# Designing an antibody Fv against a DUF3846 protein

The target is a DUF3846 domain-containing protein from Eubacteriales.

Target sequence: MKAIRKKPGCEPELIDIDNTLAALQTEVEGYIEVITLPYGAALICNEEGRILGLSDNGRVCGVDVVGTVLIVGTKGEEFCDVSPIDGFVEVLRHG

Starting Fv, numbered sequentially along each chain: VH: QVQLQHSGGGLEQPGGSLRISCAASGFTVSDYDMSWVRQAPGKGLQWVSTIQSIGGPTHYADSVRGRFTVSRDTSKNMVYLQMNSLRVEDTALYYCVKMDPEDEFWGQGTLVTVSS VL: DIQMTQSPATLSVSPGETVTLSCRASQSIVIFLAWYRHKAGQAPMILVSGASSLQSGAPARFSGSGYGTEFTLTITSLQSEDFAVYYCLQQLRYPFTFGQGTKVEVK

Predicted structure:
Amino acid sequence: MKAIRKKPGCEPELIDIDNTLAALQTEVEGYIEVITLPYGAALICNEEGRILGLSDNGRVCGVDVVGTVLIVGTKGEEFCDVSPIDGFVEVLRHG
Amino acid sequence: QVQLQHSGGGLEQPGGSLRISCAASGFTVSDYDMSWVRQAPGKGLQWVSTIQSIGGPTHYADSVRGRFTVSRDTSKNMVYLQMNSLRVEDTALYYCVKMDPEDEFWGQGTLVTVSS
Amino acid sequence: DIQMTQSPATLSVSPGETVTLSCRASQSIVIFLAWYRHKAGQAPMILVSGASSLQSGAPARFSGSGYGTEFTLTITSLQSEDFAVYYCLQQLRYPFTFGQGTKVEVK
């Protein structure tokens, strides 16, 4: 599954990850929170990130985020490849 | 092949009701946000309504909220727009749209005319 | 609601010219802007989504750019089918809103 990952202090990067809860939890280093984005995309972040003291990672579409985040696509009730890639890279870069 | 086949358009009186439909093939309607967009004679495009893929939330333009209801039937692969309390200003060509950031698809539209 | 304002309202140009159309949002829409070409008697055709992503089937002479409130569509080497009305659409926040359109007509 193609996703865009943004680590605190790093440039956004296109990655390929397994479409499993375990893979998503590994990337955000904890339990996931899912926030709906336009174009049927989803922002995935650590649901306890503030409690865990994770580093500030800017703002995504009006949402302040901490720790590593992912942007993925959605199709029905499932996650899928993120699209558009270039646009969502810019969303995370402008952070 | 992706196709969107419109039906249910026609003439109604003000205060009447009409249901327009969009039959999809080549994709599953619940996998995508599905929208209705209209164009009144001599006017630009107006977004009317969307039913979202995830969870099925529905959204409406202010001018139709409370009068129109968007829905879908996954078993028939259909999207519907139930239009109640019709007004003359609802007269338009109504398009069904598969919202996909890589491959958005528009039906050819169905005409709804509201007049006395 | 987010208002979308297109300029110019009408553009008179010759085939083969390069043109730039503008779309302005009343508040930031990040990258969530689409461009459409609408020829009379046909369904609208999406050209660009996400401000800059060229759609499948859209001719390569179209390119979009912008972030926040200011967006442009550039048409290089304008073809006969490009004489049409162009709309921008914001998809950040419901209700989604189109601009009023820019008519591109032959000089």
């Amino acid at each position: 599954m193609k996703a865009i990952r943004k680590k605190p202090g790093c440039e956004p990067e296109l990655i390929d990850i397994d479409n499993t809860l375990a893979a998503l939890q590994t990337e955000v280093e904890g339990y996931i929170e899912v926030i709906t984005l336009p174009y049927g995309a989803a922002l995935i972040c650590n649901e306890e990130g503030r409690i865990l003291g994770l580093s500030d990672n800017g703002r995504v579409c009006g949402v302040d985020v901490v720790g590593t985040v992912l942007i993925v696509g959605t199709k029905g009730e499932e996650f899928c490849d993120v699209s558009p890639i270039d646009g969502f890279v810019e969303v995370l870069r402008h952070g | 092949q992706v196709q969107l086949q419109h039906s249910g358009g026609g003439l109604e009186q003000p205060g009447g009701s009409l249901r327009i439909s969009c039959a999809a093939s080549g994709f599953t309607v619940s996998d995508y946000d599905m929208s209705w967009v209209r164009q009144a004679p001599g006017k630009g495009l107006q977004w009317v309504s969307t039913i979202q893929s995830i969870g099925g939330p529905t959204h409406y333009a202010d001018s139709v909220r409370g009068r129109f209801t968007v829905s879908r039937d996954t078993s028939k692969n259909m999207v519907y727009l139930q239009m109640n309390s019709l007004r003359v200003e609802d007269t338009a060509l109504y398009y069904c749209v598969k919202m996909d950031p890589e491959d958005e698809f528009w039906g050819q539209g169905t005409l709804v005319t509201v007049s006395s | 609601d987010i208002q979308m304002t297109q300029s110019p309202a009408t553009l008179s140009v010759s085939p083969g010219e390069t043109v730039t159309l503008s779309c302005r949002a009343s508040q930031s829409i990040v990258i969530f802007l689409a461009w459409y070409r609408h020829k009379a008697g046909q369904a609208p055709m999406i050209l660009v989504s996400g401000a800059s992503s060229l759609q499948s089937g859209a001719p390569a002479r179209f390119s979009g750019s912008g972030y926040g409130t200011e967006f442009t569509l550039t048409i290089t080497s304008l073809q006969s089918e490009d004489f049409a009305v162009y709309y921008c659409l914001q998809q950040l926040r419901y209700p989604f809103t189109f601009g009023q359109g820019t008519k591109v007509e032959v000089k």

All structures and effects on binding described here are computed predictions, not laboratory measurements.

## Step 1: VH 54, VL 32 and VL 50

The substitutions are VH Ile54 to Ala, VL Phe32 to Leu and VL Gly50 to Tyr. In the starting template, the isoleucine touches target Thr74, the phenylalanine meets target Pro38, Tyr39, Cys61 and Phe88, and the glycine backbone hydrogen-bonds to target Tyr39.

The predicted effect is negative. VL Tyr50 reaches target Tyr39, Pro84, Gly87 and Phe88, but the backbone bond is gone and VL Leu32 only grazes the surface. These losses may outweigh the new packing.

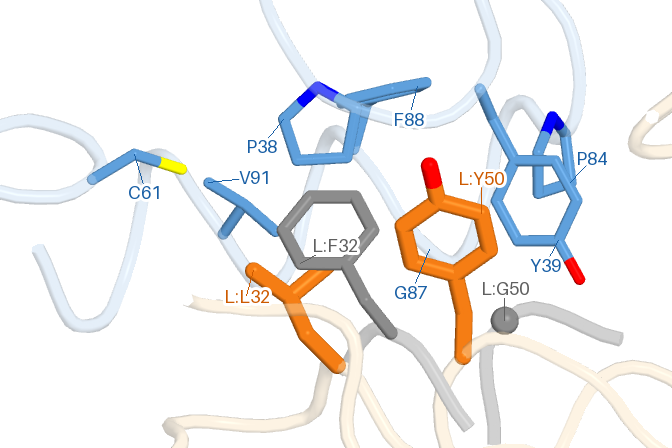
VL Gly50 to Tyr and Phe32 to Leu near target Tyr39 and Phe88, with old side chains gray, new ones orange and target residues blue. In every panel, a dashed line is a polar contact in that particular model; some don't hold up in repeat predictions, and the text doesn't count them.

## Step 2: VH 30, VH 101 and VL 32

VH Ser30 to Gly and Pro101 to Leu accompany VL Phe32 to Leu. The serine brushes target Gly76, while the proline and phenylalanine both touch target Tyr39.

This is a far poorer predicted binder. No reliable pose emerges, so contacts cannot explain the result.

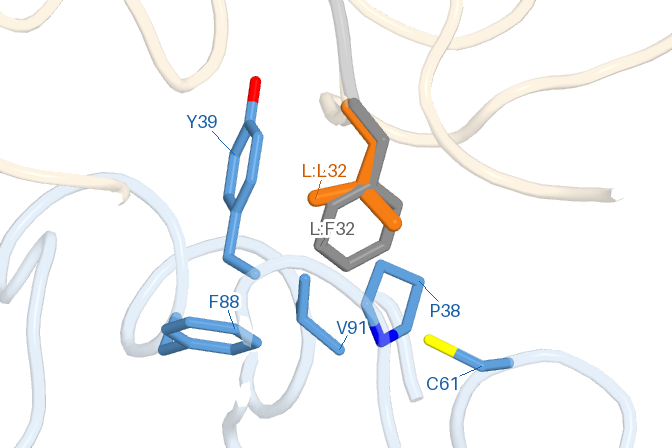
VL Phe32 to Leu, overlaid on the template's pose beside target Pro38, Tyr39 and Phe88.

## Step 3: VH 54 and VL 93

VH Ile54 to Phe is paired with VL Arg93 to Glu. The isoleucine touches only target Thr74, and the arginine has no stable contact.

The pair is predicted to boost binding and gives the new template. In a shifted pose, VH Phe54 spans target Val34, Thr36, Thr74, Glu77 and Phe79, while VL Glu93 skims target Pro38 and Cys61. A broad ring plausibly covers these strands better than isoleucine, though either substitution may contribute.

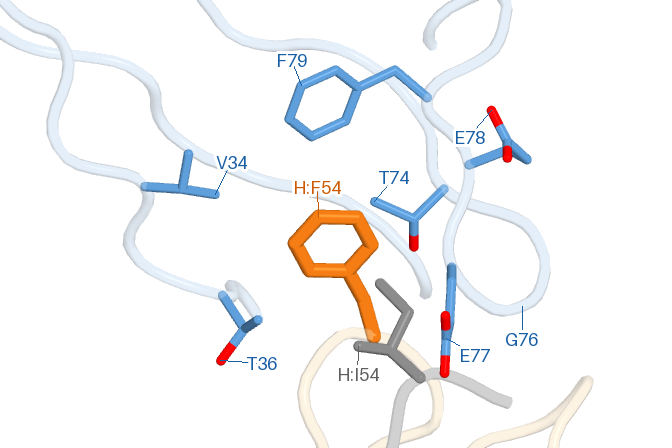
VH Ile54 to Phe among target Val34, Thr36, Thr74 and Phe79.

## Step 4: VH 32, VH 54 and VL 31

Next come VH Tyr32 to Gln, VH Phe54 to Tyr and VL Ile31 to Phe. The old residues respectively graze target Lys75, cover the patch around target Phe79, and touch target Pro84 and Gly87.

The variant is far inferior by the score. The pose moves, and although VL Phe31 gains contacts, VH Tyr54 leaves the patch for target Lys75 and Gly76. Its hydroxyl may be hard to bury there.

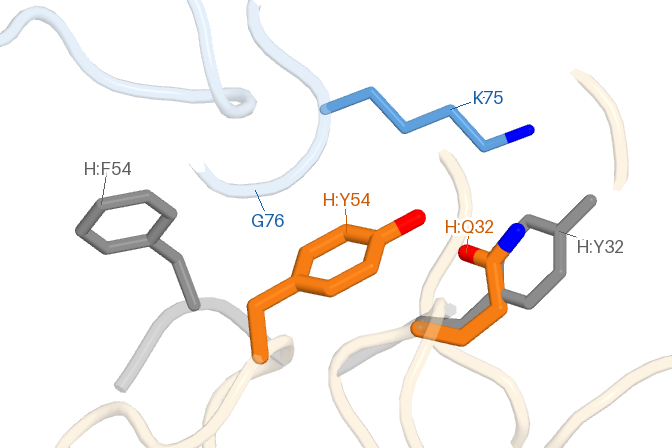
VH Phe54 to Tyr and Tyr32 to Gln near target Lys75 and Gly76, with the old binder overlaid on the new pose.

## Step 5: VH 101, VL 50 and VL 94

VH Pro101 to Arg joins VL Gly50 to Phe and Tyr94 to Phe. The proline and glycine contact target Tyr39, and VL Tyr94 rests on target Pro38.

The set is predicted to diminish binding. VH Arg101 hydrogen-bonds to the target backbone at Tyr39, Gly40 and Ser83, and VL Phe50 meets target Pro84. These gains may not repay the original contacts with target Tyr39.

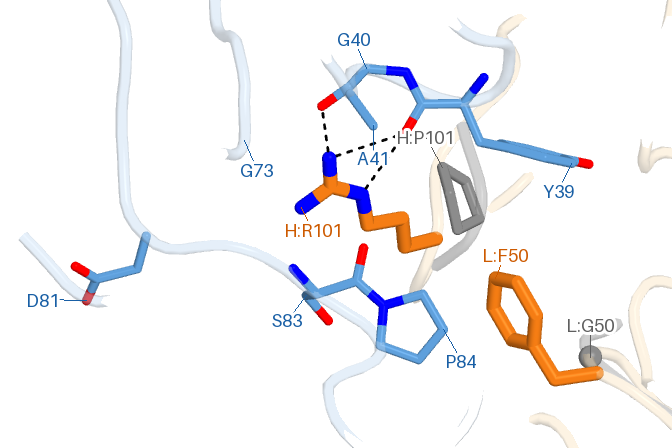
VH Pro101 to Arg and VL Gly50 to Phe around target Tyr39, Gly40, Ser83 and Pro84.

## Step 6: VH 32 and VL 32

This step combines VH Tyr32 to Glu with VL Phe32 to Tyr. VH Tyr32 brushes target Lys75, while VL Phe32 nestles among target Tyr39, Pro84, Gly87, Phe88 and Val91.

The predicted effect is strongly negative, despite a salt bridge from VH Glu32 to target Lys75. The pose shifts, and VL Tyr32 loses target Pro84, Gly87 and Val91. A hydroxyl may suit this nonpolar site poorly, and exposed salt bridges often add little.

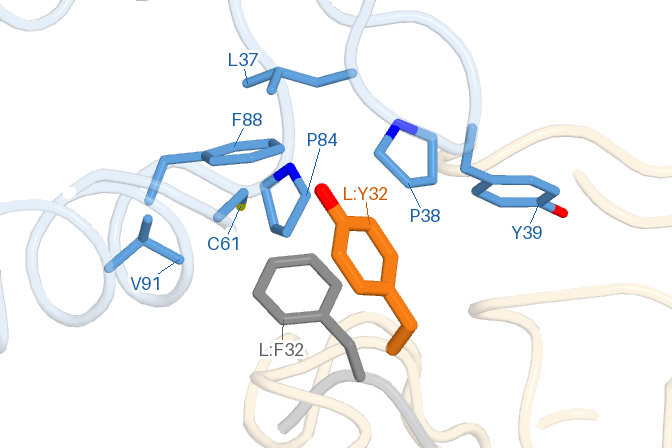
VL Phe32 to Tyr near target Pro38, Tyr39 and Phe88.

## Step 7: VH 32, VH 53 and VL 93

VH Tyr32 to Val and Ser53 to Val come with VL Glu93 to Leu. The serine hydrogen-bonds to the backbone of target Gly76, while the other two make only glancing contacts.

The combination is predicted to be advantageous and is carried forward. VL Leu93 settles against target Cys61, and VL Ser49 gains a hydrogen bond to target Tyr39. Neither valine makes firm contact, so the gain may come from the VL side.

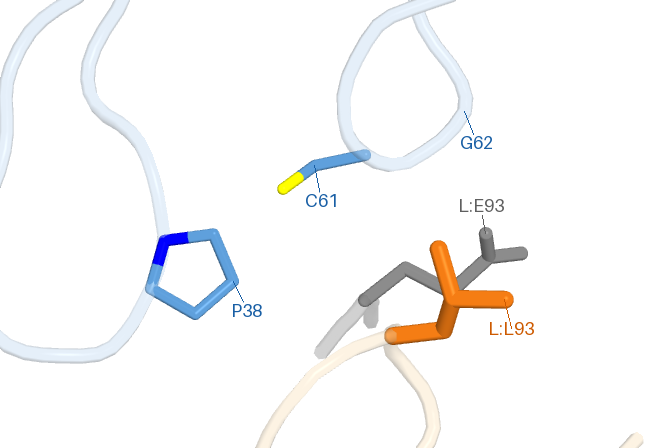
VL Glu93 to Leu beside target Pro38, Cys61 and Gly62.

## Step 8: VL 32

VL Phe32 to Trp enlarges the ring that lies among target Tyr39, Pro84, Gly87, Phe88 and Val91.

This alone is predicted to be very damaging. Tryptophan keeps most of those partners, but both it and VL Val30 lose target Gly87, and VL Ile31 loses target Pro84. The extra bulk probably disturbs the loop's fit against the target helix.

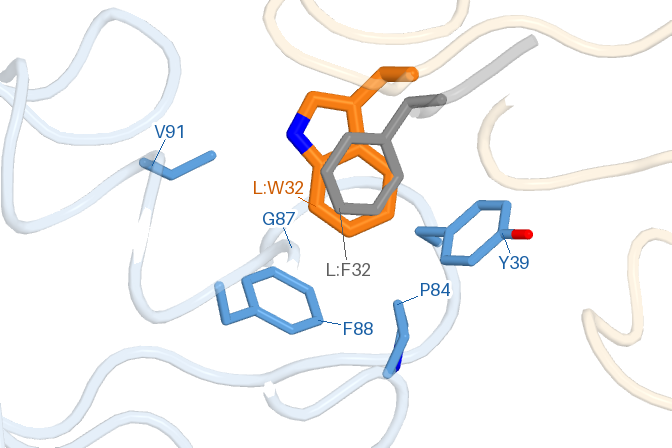
VL Phe32 to Trp among target Tyr39, Pro84, Phe88 and Val91.

## Step 9: VH 52, VH 53 and VL 96

The substitutions are VH Gln52 to Asn, VH Val53 to Ser and VL Phe96 to Leu. The glutamine hydrogen-bonds to target Thr36 and the Leu37 backbone, the valine skims target Thr36 and Thr74, and the phenylalanine touches target Pro38.

This better predicted binder becomes the template. VH Asn52 keeps the bond to target Thr36, VH Ser53 and the VH Phe54 backbone both bond to the backbone of target Gly76, and VL Leu96 still meets target Pro38. Smaller side chains may let CDR-H2 seat more closely.

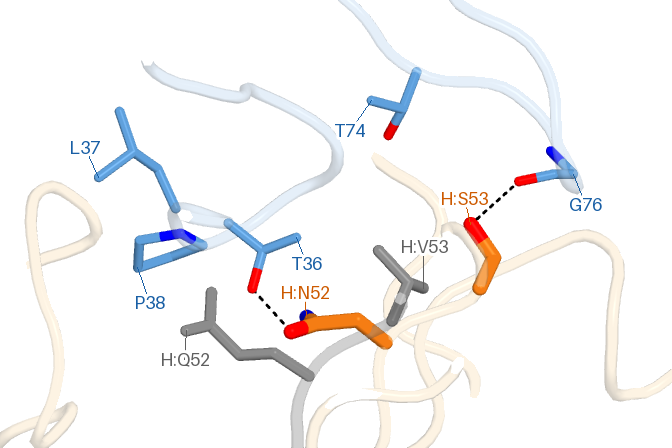
VH Gln52 to Asn and Val53 to Ser near target Thr36, Leu37 and Gly76.

## Step 10: VH 31, VL 30 and VL 94

VH Asp31 to Glu accompanies VL Val30 to Met and Tyr94 to Phe. The aspartate's backbone bonds to target Gly76, the valine touches target Glu90 and Val91, and the tyrosine covers target Leu37 and Pro38.

The trio is predicted to diminish binding sharply. Yet all those contacts persist, and VL Met30 adds target His94, so the contacts leave the drop unexplained.

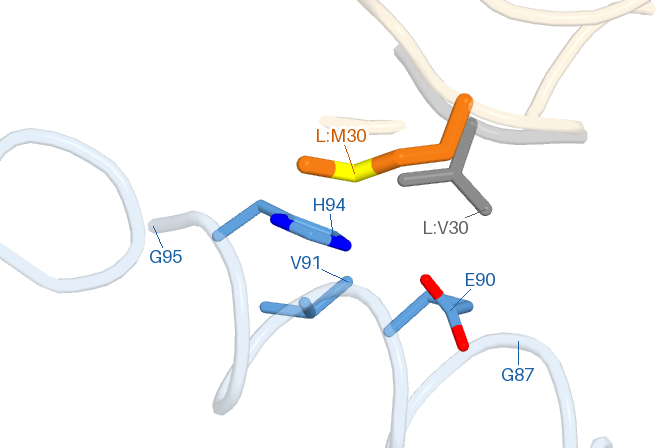
VL Val30 to Met beside target Glu90, Val91 and His94.

## Step 11: VL 93

VL Leu93 to Glu returns glutamate to a position where leucine rests against target Cys61.

The predicted effect is positive, and the template takes the substitution. Glutamate keeps that packing and adds a hydrogen bond to the backbone of target Gly62, likely an advantage of pairing a nonpolar stem with a polar tip. This casts doubt on leucine's part in step 7, although the surrounding sequence has since changed.

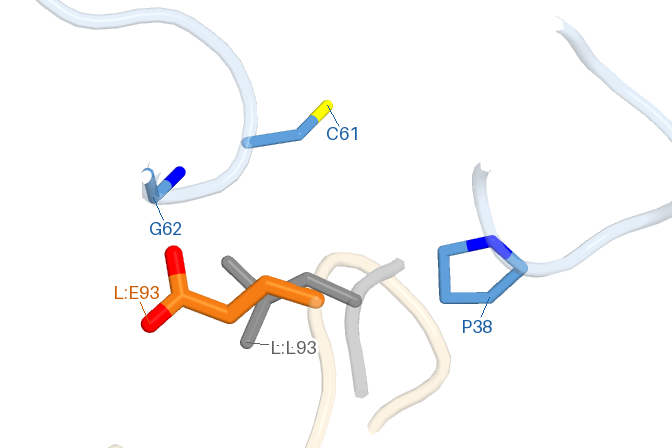
VL Leu93 to Glu beside target Cys61 and Gly62.

## Step 12: VH 31, VH 59 and VL 94

VH Asp31 to Asn and His59 to Asn join VL Tyr94 to Ala. The aspartate's backbone bonds to target Gly76, the histidine grazes target Thr36, and the tyrosine covers target Leu37 and Pro38.

The result is far inferior by the score. VL Ala94 makes no stable contact, and VH positions 31, 52 and 53 lose their hydrogen bonds. Removing the ring may loosen the interface well beyond its own site.

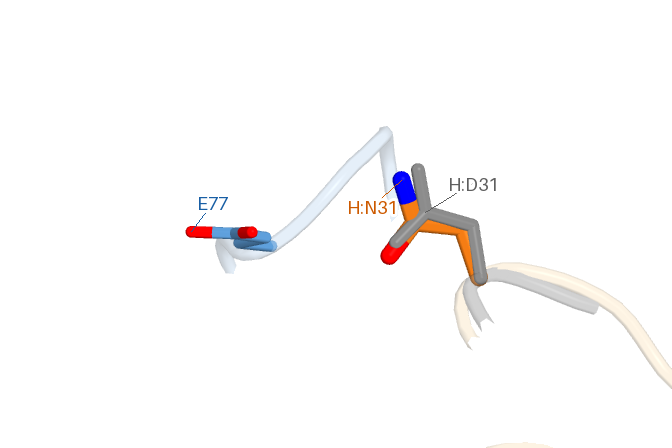
VH Asp31 to Asn near target Glu77, with the old binder overlaid on the new pose.

## Step 13: VL 96

VL Leu96 to Phe restores the starting residue where leucine touches target Pro38.

The reversal is predicted to be damaging. Phenylalanine also touches that proline, but VH Phe54 and Gly55 lose their backbone hydrogen bonds to target Gly76 and Glu77. This suggests that bulk in VL can affect how VH sits, and that leucine contributes to the gain in step 9.

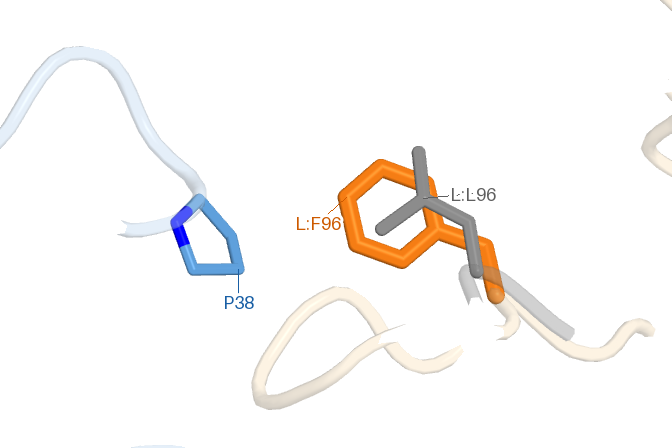
VL Leu96 to Phe against target Pro38.

## Step 14: VL 94

VL Tyr94 to Trp enlarges the ring lying over target Leu37 and Pro38.

The substitution is predicted to be tolerated, with essentially no change, and the template keeps tyrosine. Tryptophan preserves both contacts and bonds to the backbone of target Thr36. The site seems to have room, but the added bond brings no evident benefit.

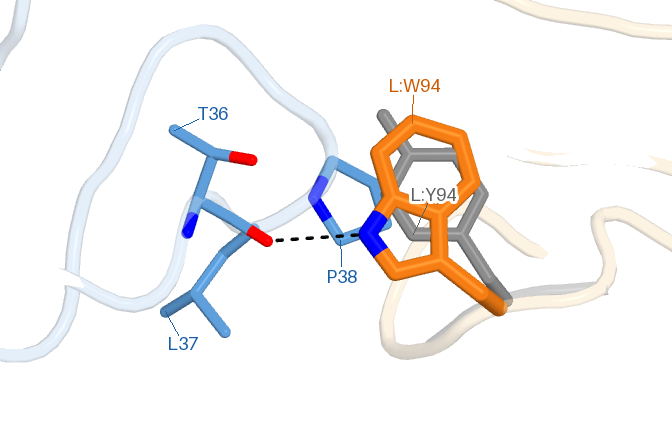
VL Tyr94 to Trp beside target Thr36, Leu37 and Pro38.

## Step 15: VH 53 and VL 94

VH Ser53 to Thr is paired with VL Tyr94 to Lys. The serine bonds to target Gly76, and the tyrosine covers target Leu37 and Pro38.

This is a much poorer predicted binder. Both new residues merely brush the target, and VH positions 53 to 55 lose their hydrogen bonds. Threonine's methyl may crowd the loop, while lysine offers no flat face for packing.

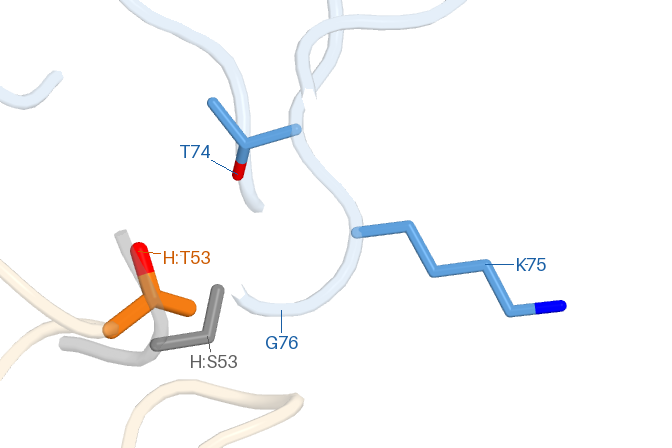
VH Ser53 to Thr near target Thr74, Lys75 and Gly76.

## Step 16: VH 52, VH 54 and VL 93

VH Asn52 to Gln and Phe54 to Asn come with VL Glu93 to Ser. The old residues respectively bond to target Thr36, cover the patch around target Phe79, and bond to target Gly62.

The predicted effect is strongly negative. VH Gln52 and VL Ser93 find no stable partner, and VH Asn54 touches only target Gly76. A small amide probably cannot replace the ring, though three anchors vanish together.

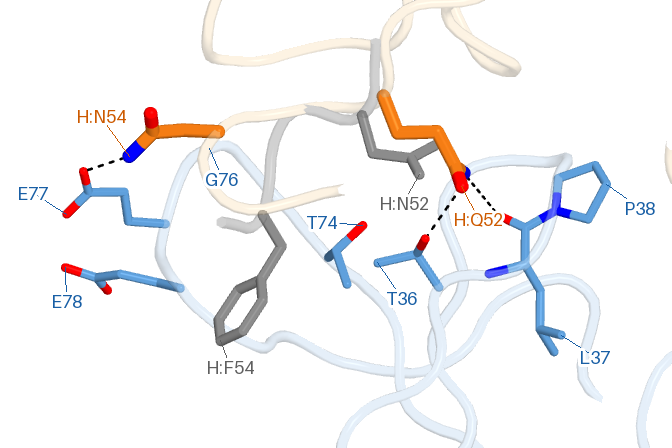
VH Phe54 to Asn and Asn52 to Gln near target Thr36, Thr74 and Gly76.

## Step 17: VH 53, VL 30 and VL 94

VH Ser53 to Arg joins VL Val30 to Pro and Tyr94 to Gly. The serine bonds to target Gly76, the valine meets target Gly87, Glu90 and Val91, and the tyrosine covers target Leu37 and Pro38.

Together they are predicted to diminish binding greatly. VH Arg53 bonds to target Thr74 instead, VL Pro30 keeps only target Glu90, and VL Gly94 loses contact. One new bond seems unable to offset such widespread losses.

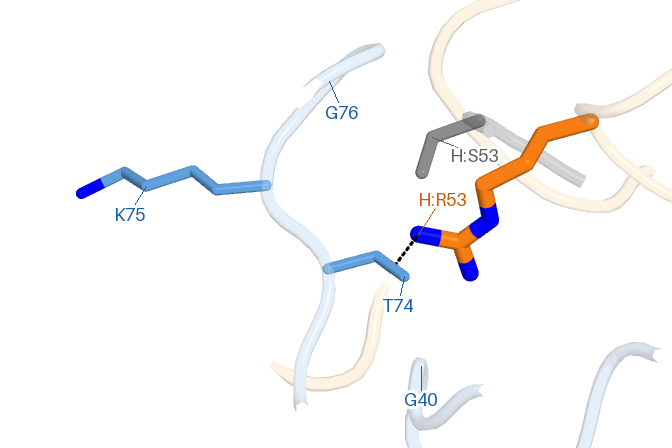
VH Ser53 to Arg near target Thr74 and Gly76.

## Step 18: VL 32, VL 49 and VL 91

Within VL, Phe32 to Ile, Ser49 to Tyr and Gln91 to Tyr replace residues that all contact target Tyr39, the serine through a hydrogen bond.

The variant is far inferior by the score. Of the three, only VL Tyr91 still meets target Tyr39. VL Tyr49 touches target Ile85, and VL Ile32 keeps just target Gly87 and Val91. Lost aromatic packing and the missing bond are plausible causes.

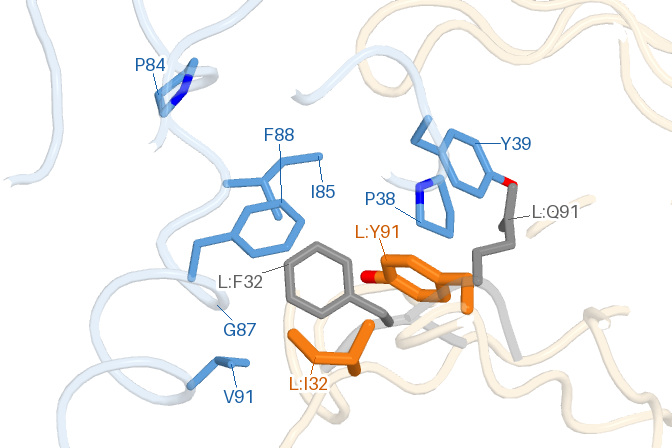
VL Phe32 to Ile and Gln91 to Tyr around target Tyr39, Gly87, Phe88 and Val91.

## The resulting design

The best design is the template from step 11, a far better predicted binder than the start, with a confidently modelled interface. It carries VH Tyr32 to Val, Gln52 to Asn and Ile54 to Phe, plus VL Arg93 to Glu and Phe96 to Leu.

Final sequence: VH: QVQLQHSGGGLEQPGGSLRISCAASGFTVSDVDMSWVRQAPGKGLQWVSTINSFGGPTHYADSVRGRFTVSRDTSKNMVYLQMNSLRVEDTALYYCVKMDPEDEFWGQGTLVTVSS VL: DIQMTQSPATLSVSPGETVTLSCRASQSIVIFLAWYRHKAGQAPMILVSGASSLQSGAPARFSGSGYGTEFTLTITSLQSEDFAVYYCLQQLEYPLTFGQGTKVEVK

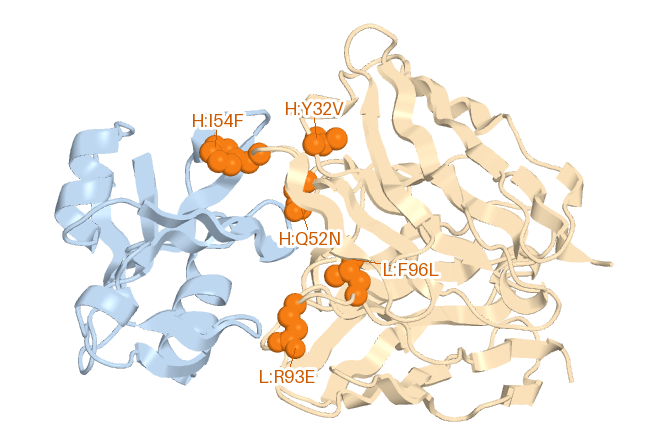
The whole complex, with the target pale blue, the binder pale orange and side chains that differ from the start as orange spheres.

## What this target wants from a binder

In VH, the predictions favor phenylalanine at 54, spread over target Val34, Thr74 and Glu77 to Phe79. Beside it they favor the small polar Asn52 and Ser53, which hydrogen-bond to target Thr36 and Gly76. These preferences rest on combined substitutions, and valine at VH 53 also appears in one improved design.

In VL, they favor phenylalanine at 32, between target Tyr39 and the helix bearing Phe88 and Val91. Every variant replacing it fares worse, although only tryptophan is tested alone. VL 93 prefers glutamate to leucine at target Cys61 and Gly62, VL 94 accepts tyrosine or tryptophan over target Leu37 and Pro38, and VL 96 prefers leucine to phenylalanine.

The predictions argue against extra bulk at VL 32 and 96 and, less directly, against aromatics at VL 50, small or charged residues at VL 94 and polar replacements at VH 54. They seldom reward a new contact that comes at the expense of these anchors.